# Designing a nanobody against an archaeal RNA-binding protein

A histidine, the only one in the target sequence, sat on a β-strand among the acidic, basic and polar residues of the site examined here. The target was an RNA-binding protein from Candidatus Argoarchaeum ethanivorans, or possibly one domain of it, and the binder was a nanobody (VHH).

Target sequence: MCLSKVYFRENGMDKLVVEEATNITVDSDGAIEISSMFDENKSIHNYFIKEVDFIKSCTILGRKADI

Starting nanobody: QVQLVESGGGLVQAGDSLRLSCAASGRTSRVYAMAWFRQAPGKEREFVAAIILSSGRTYYADSVRGRFTISKDNAKNTVNLRMNSLKSEDTAIYYCAAFRDFVYSSGTVLSEADYWGQGTQVTVSS

Folding the sequences together gives this model.
């Protein structure tokens, strides 16, 4: 089973948000909806997908308004 | 910095309605969401309702769904909480909060608020 970790990247540091994401969707208003295998789904606002690493199976979210 | 000022609290009877307002001022261009929290005596502060300012998307705690309505007034830079069918368990200090980002998971706000108001007391007598 292929699961992805999702992190926030803030000030050069990664903070784990979802350990076993099964699906990531970006809604028309920019919200990031994350489905999880063993955790409740999350709606994340004011972030964007900064990086997807297919070898490490991880996704990095950046903050849109970091200034 | 952002200043939040709540108003509209008071003493009401069970079954009554009440409208809370939160006015935001200062550097509000970075505020992405606004929310209401409440704290009853001897209890932890709990989430009540939230609204995403750009989209109007709303979130509610299960205990208030169907009774409370959060809305925004873009012209006045305010957020309102209409509270209908009030019960004695709704008695609390209600706090306005502002978020530069907002993370929500099934009734729980996982992100930390960046700004808080001073709170307004709501007391529901039987």
């Amino acid at each position: 089973m292929c699961l992805s970790k999702v992190y926030f990247r803030e000030n050069g540091m990664d903070k784990l948000v979802v350990e076993e994401a099964t699906n990531i969707t970006v809604d028309s208003d920019g919200a990031i909806e994350i489905s999880s295998m063993f955790d409740e789904n999350k709606s994340i606002h004011n972030y964007f997908i900064k990086e997807v690493d297919f070898i490490k199976s991880c996704t990095i979210l950046g903050r849109k308004a970091d200034i | 910095q952002v200043q939040l000022v709540e108003s509209g609290g008071g003493l009401v009877q069970a079954g009554d309605s009440l409208r809370l307002s939160c006015a935001a001022s200062g550097r509000t261009s970075r505020v992405y969401a606004m929310a209401w929290f409440r704290q009853a005596p001897g209890k932890e502060r709990e989430f009540v309702a939230a609204i995403i300012l750009s989209s109007g998307r709303t979130y509610y705690a299960d205990s208030v769904r169907g009774r409370f309505t959060i809305s925004k007034d873009n012209a006045k830079n305010t957020v309102n909480l209409r509270m209908n069918s009030l019960k004695s368990e709704d008695t609390a200090i209600y706090y306005c909060a502002a978020f530069r980002d907002f993370v929500y998971s099934s009734g729980t706000v996982l992100s930390e608020a960046d700004y808080w108001g001073q709170g307004t007391q709501v007391t529901v007598s039987s």

Every structure and outcome below was a computed prediction, with no binding measurement behind it. Residues were numbered sequentially along each chain, not by an antibody scheme. All changes fell in the nanobody's binding loops, CDR1, CDR2 and CDR3, and each trial was built on the best design so far and compared with it.

## Trial 1: Positions 30 and 104

Changing arginine 30 to valine in CDR1 and tyrosine 104 to aspartate in CDR3 was predicted to be damaging. The pair made the nanobody more negative and removed an aromatic ring. Neither this variant nor the starting design could be placed reliably on the target, so no contacts explained the result. The starting design was kept.

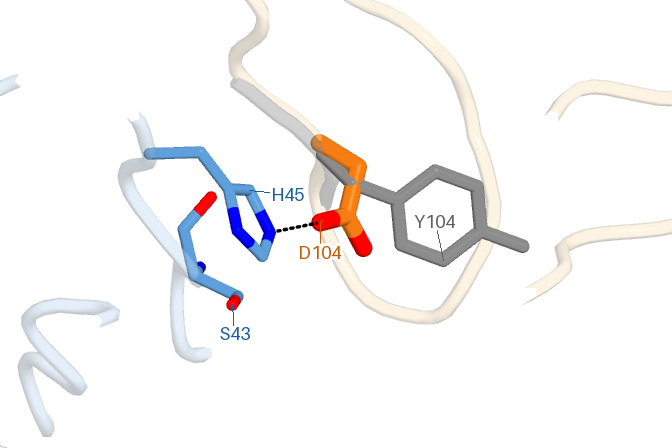
Tyrosine 104 to aspartate, with the old side chain in gray, the new one in orange, and target residues Ser43 and His45 in blue. Each close-up shows one of several predicted models, with close polar atoms joined by dashes; the text goes by what most predictions agree on, which may be fewer bonds.

## Trial 2: Positions 100 and 106

Two CDR3 changes, arginine 100 to valine and serine 106 to glycine, were predicted to be strongly advantageous. The nanobody now took up a well-defined position, with Val100 making a backbone hydrogen bond to the target's Asn46 and Gly106 grazing its Glu40 and Asn41.

Removing the arginine may have relieved repulsion from the target's nearby Arg63, while glycine may have let the loop turn more easily. Neither change was tested alone, so the credit could not be divided. Both were carried forward.

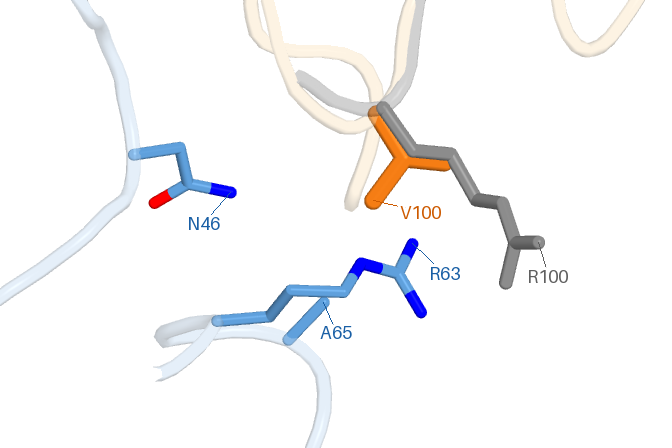
Arginine 100 to valine, beside target residues Asn46, Arg63 and Ala65.

## Trial 3: Positions 104 and 105

The prediction for tyrosine 104 to threonine with serine 105 to leucine, both in CDR3, was severely damaging. Tyr104 had paired backbone to backbone with the target's Ser43, and Ser105 had rested against its Lys42. The variant had no dependable placement and was dropped.

Threonine can form the same backbone bond, so the loss suggested that the tyrosine ring supported the loop's shape, that leucine fitted poorly beside the lysine, or both.

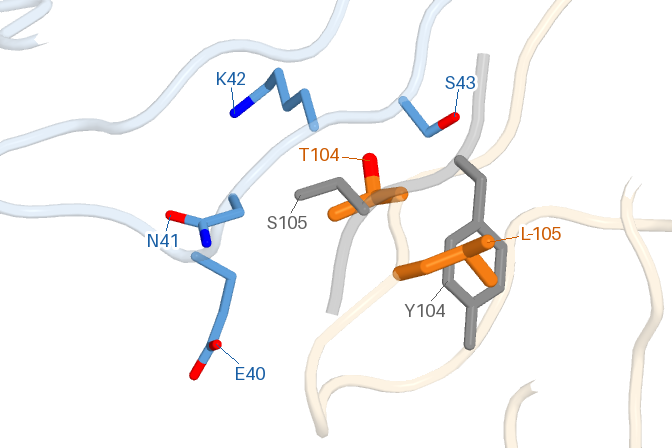
Tyrosine 104 to threonine and serine 105 to leucine, with target residues Glu40, Asn41, Lys42 and Ser43.

## Trial 4: Position 57

On its own, arginine 57 to tyrosine in CDR2 was predicted to be highly damaging. Arg57 had formed salt bridges with the target's Asp27, Asp29 and Glu33 while lying against its His45. With tyrosine, the model no longer settled on a binding arrangement.

Arginine spreads a positive charge over a flat group rich in hydrogen-bond donors, which suits clustered carboxylates. A neutral ring probably could not replace that, and Arg57 stayed.

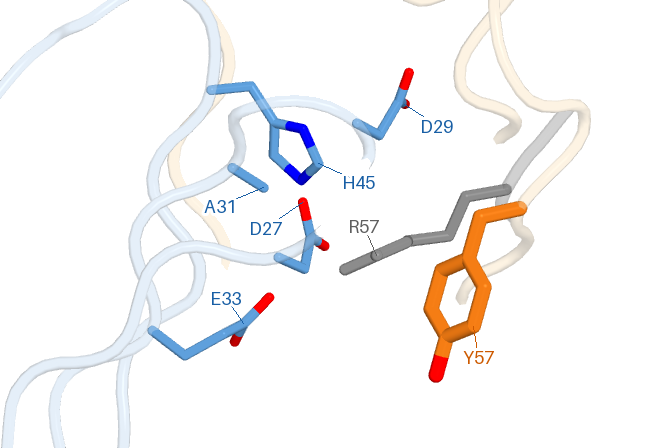
Arginine 57 to tyrosine, among target residues Asp27, Asp29, Glu33 and His45.

## Trial 5: Position 57

Arginine 57 to leucine came out as damaging in the prediction. The salt bridges to the target's acidic cluster disappeared, and Leu57 only brushed the target's His45. The nanobody's Arg30 also came close to the target's Arg63, bringing like charges together. A shorter hydrocarbon side chain apparently offered the carboxylates nothing, and the change was discarded.

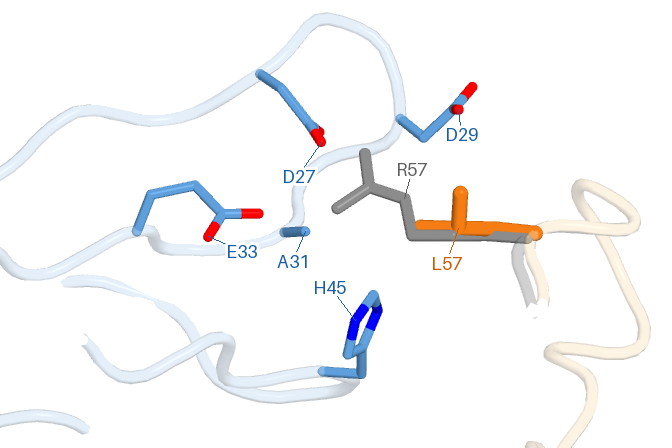
Arginine 57 to leucine, shown with the target's Asp27, Asp29, Glu33 and His45.

## Trial 6: Position 100

In CDR3, valine 100 to histidine was predicted to be damaging. His100 kept the backbone hydrogen bond to the target's Asn46, so the contacts did not account for the decline. Compact, β-branched valine favors an extended backbone and may have held this stretch in a better shape. The best design so far retained Val100.

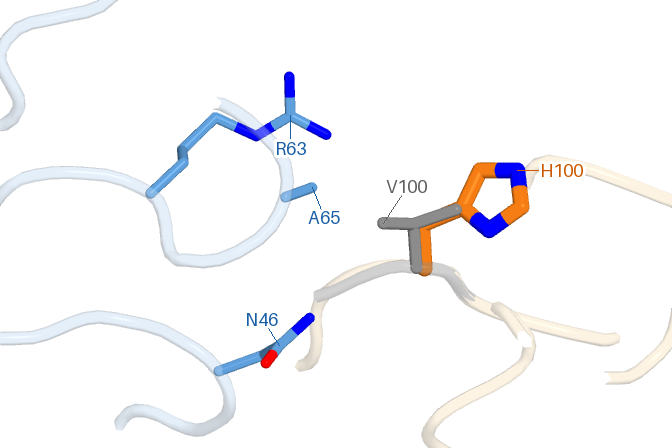
Valine 100 to histidine, near the target's Asn46, Arg63 and Ala65.

## Trial 7: Positions 57 and 105

Combining arginine 57 to valine in CDR2 with serine 105 to lysine in CDR3 had a severely damaging predicted effect. Arg57 had engaged the target's acidic cluster and His45, and Ser105 had lain against its Lys42. No trustworthy complex remained, and neither change was kept.

Valine could not form salt bridges, and the new lysine may have been repelled by the target's lysine, though their separate costs were unknown.

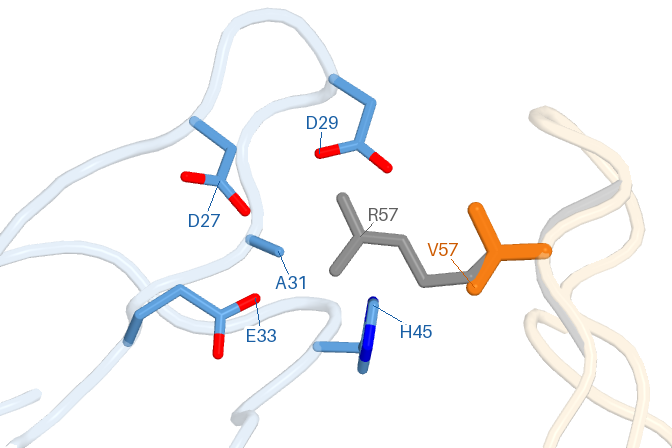
Arginine 57 to valine, with the variant laid onto the earlier design's pose beside target residues Asp27, Asp29, Glu33 and His45.

## Trial 8: Positions 102 and 104

Phenylalanine 102 to threonine and tyrosine 104 to serine, made together in CDR3, were predicted to be highly damaging. Phe102 and Tyr104 had made backbone-to-backbone hydrogen bonds with the target's His45 and Ser43, respectively, much as neighboring β-strands do. Phe102 had also packed against that histidine.

The variant lost its defined position and was set aside. Small polar residues retain the same backbone groups, so one or both rings probably supplied packing that supported the pairing.

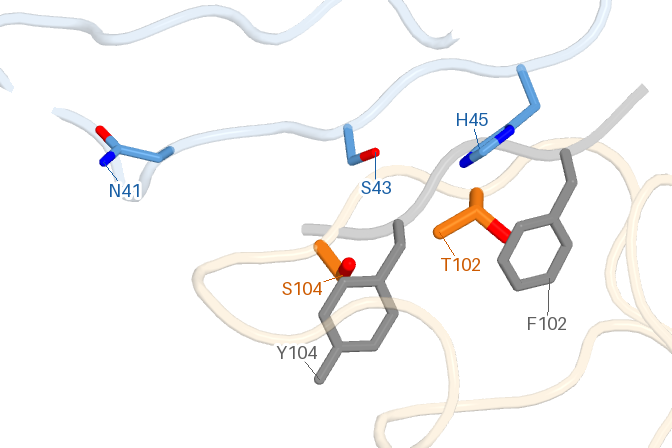
Phenylalanine 102 to threonine and tyrosine 104 to serine, alongside target residues Asn41, Ser43 and His45.

## Trial 9: Positions 55 and 59

A strongly damaging prediction followed the CDR2 changes serine 55 to glutamine and tyrosine 59 to alanine. Ser55 had sat against the target's Asp29, while Tyr59 had covered its Ser43 and His45 and hydrogen-bonded to the histidine. Afterward, the nanobody's placement was uncertain.

Alanine lacked both the ring and the hydroxyl, and glutamine may have been too long for the space beside the aspartate. Either could have been responsible, and both were rejected.

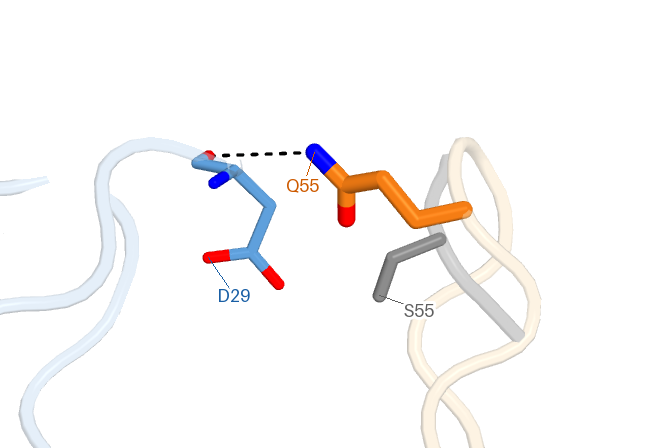
Serine 55 to glutamine, next to the target's Asp29.

## Trial 10: Position 57

Changing arginine 57 to histidine was predicted to be damaging. His57 made no lasting contact with the target, giving up the salt bridges and the packing against its His45. As with leucine, the nanobody's Arg30 approached the target's Arg63. Histidine is shorter than arginine and mostly uncharged at neutral pH, so it likely lacked both reach and charge. Arg57 was again retained.

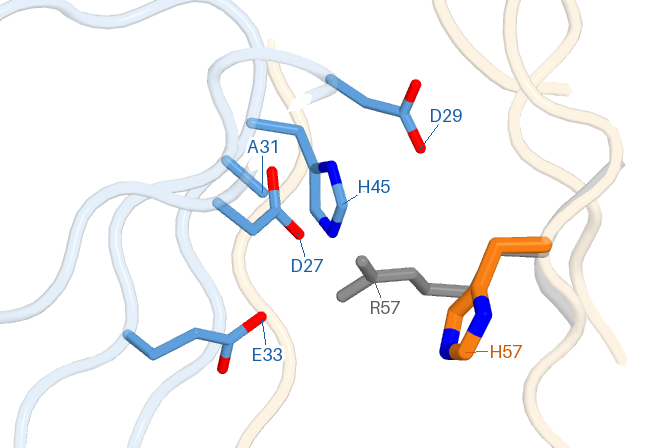
Arginine 57 to histidine, with target residues Asp27, Asp29, Glu33 and His45.

## Trial 11: Positions 54 and 109

Serine 54 to arginine in CDR2, paired with valine 109 to serine in CDR3, was predicted to be advantageous. Neither position touched the target consistently before or after, leaving the gain unexplained by contacts. Extra positive charge on CDR2 might have complemented the acidic cluster from a distance, or serine might have suited the CDR3 loop better. The pair entered the best design so far.

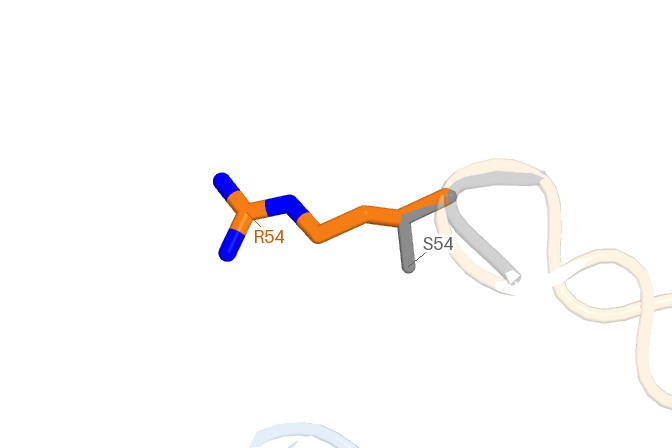
Serine 54 to arginine, with no target residue close enough to be drawn.

## Trial 12: Positions 52 and 57

Within CDR2, isoleucine 52 to glutamine plus arginine 57 to tyrosine was predicted to be severely damaging. Ile52 had offered a nonpolar surface to the target's His45, and Arg57 had bridged to its Asp27, Asp29 and Glu33. The variant could not be positioned with confidence and was abandoned.

Tyr57 alone had already caused a large loss in trial 4, so this result said little about glutamine at position 52.

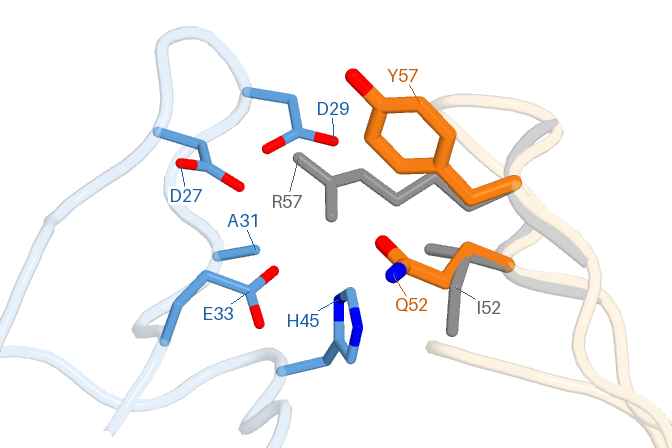
Arginine 57 to tyrosine and isoleucine 52 to glutamine, with the variant laid onto the earlier design's pose near target residues Asp27, Asp29, Glu33 and His45.

## Trial 13: Position 111

The single CDR3 change serine 111 to asparagine emerged as advantageous in the prediction. Neither residue held a stable contact with the target. The gain belonged to this change, but its cause was unclear; one possibility was that the amide steadied the loop through hydrogen bonds within the nanobody. Asn111 was carried forward.

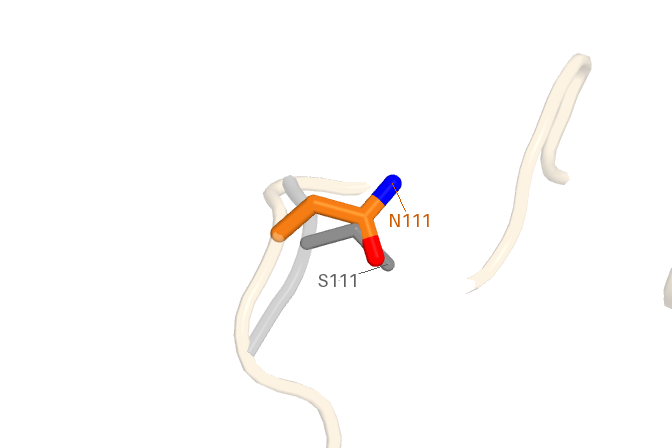
Serine 111 to asparagine, with no target residue near enough to appear.

## Trial 14: Position 32

Tyrosine 32 to methionine in CDR1 was predicted to be highly damaging. Met32 still lay against the target's His45 and Asn46, as Tyr32 had, but the nanobody's Arg57 lost its packing against His45.

That modest shift only partly explained so large a decline. The rigid ring may have organized the residues around the histidine in a way that flexible methionine could not. Tyr32 remained.

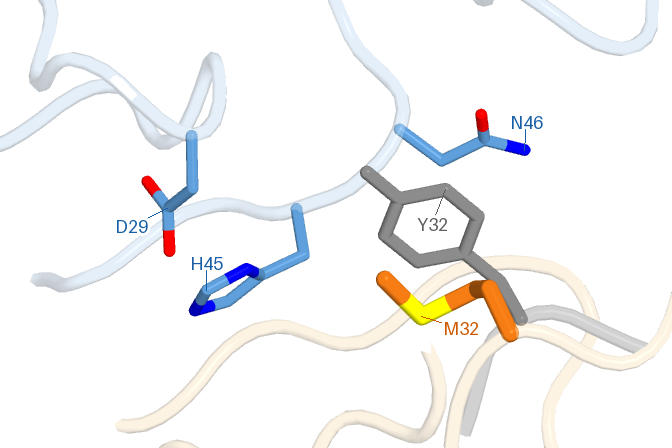
Tyrosine 32 to methionine, beside target residues Asp29, His45 and Asn46.

## Trial 15: Positions 58 and 100

Together, threonine 58 to proline in CDR2 and valine 100 to leucine in CDR3 were predicted to be damaging. Position 58 had no persistent target contact in either form, and Leu100 preserved the backbone bond to the target's Asn46. The losses appeared in CDR2: Ser55 lost its hydrogen bond to the target's Asp29, and Arg57 lost its salt bridge to that aspartate and its packing against the target's His45.

Proline restricts the backbone and may have displaced its neighbors, although the larger leucine could also have contributed. Neither change was adopted.

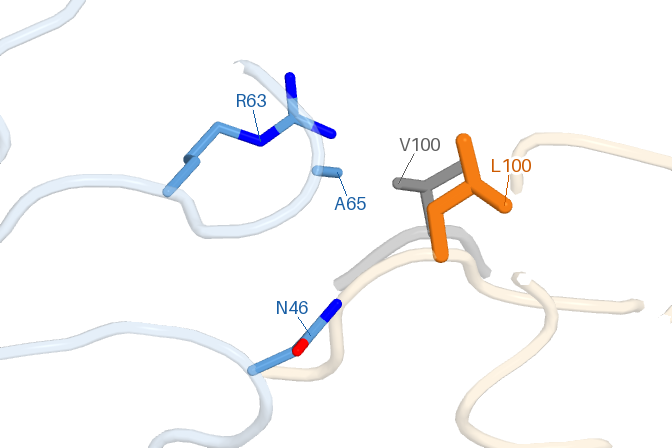
Valine 100 to leucine, with the target's Asn46, Arg63 and Ala65.

## Trial 16: Positions 57 and 101

For arginine 57 to asparagine in CDR2 with aspartate 101 to valine in CDR3, the predicted effect was strongly damaging. Asn57 merely skimmed the target's Asp27 and Asp29 where arginine had formed salt bridges, and the nanobody's Ser55 lost its hydrogen bond to Asp29. Asp101 had rested on the target's Tyr47 and formed a salt bridge with its Arg63. Val101 packed against both, and against the target's Asn46, but carried no charge.

Nonpolar contact apparently did not compensate for the lost charge pairing, though the two changes could not be weighed separately. Both were discarded.

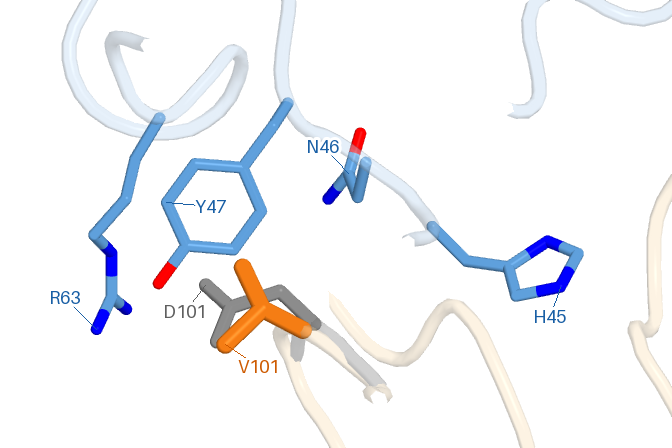
Aspartate 101 to valine, among target residues His45, Asn46, Tyr47 and Arg63.

## The final design

The best design overall came from trial 13. It carried serine 54 to arginine, arginine 100 to valine, serine 106 to glycine, valine 109 to serine and serine 111 to asparagine. Together these were predicted to be strongly advantageous over the start, and the interface was modelled with confidence.

Final nanobody: QVQLVESGGGLVQAGDSLRLSCAASGRTSRVYAMAWFRQAPGKEREFVAAIILRSGRTYYADSVRGRFTISKDNAKNTVNLRMNSLKSEDTAIYYCAAFVDFVYSGGTSLNEADYWGQGTQVTVSS

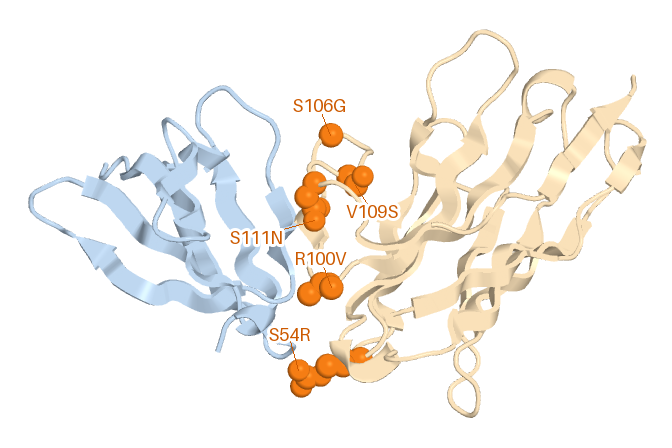
The whole final complex, with the target in pale blue, the nanobody in pale orange, and side chains that differ from the start as orange spheres.

## What this target wanted from a binder

The predictions favored aromatic and nonpolar side chains around the target's His45, supplied by the nanobody's Tyr32, Ile52, Tyr59 and Phe102. Of these, only Tyr32 was tested alone. They also favored complementary charges nearby: Arg57 facing the target's Asp27, Asp29 and Glu33, with the small hydroxyl-bearing Ser55 alongside, and, on less direct evidence, Asp101 facing the target's Arg63.

In CDR3, the favored arrangement had compact Val100 and aromatic Phe102 and Tyr104 making backbone hydrogen bonds to the target's Asn46, His45 and Ser43, respectively. Small, polar Ser105 bonded to the backbone of the target's Asn41. Nonpolar Val103 met the target's Phe8 and Ile44, and Leu110 met its Lys42, though neither nanobody position was varied.

The predictions argued against replacing Arg57, removing the interface's aromatic rings or enlarging Val100. More tentatively, they disfavored bulky residues at positions 55 and 105 and proline at 58. Once the interface had formed, the only further predicted gains came from polar or charged residues at positions without steady target contact.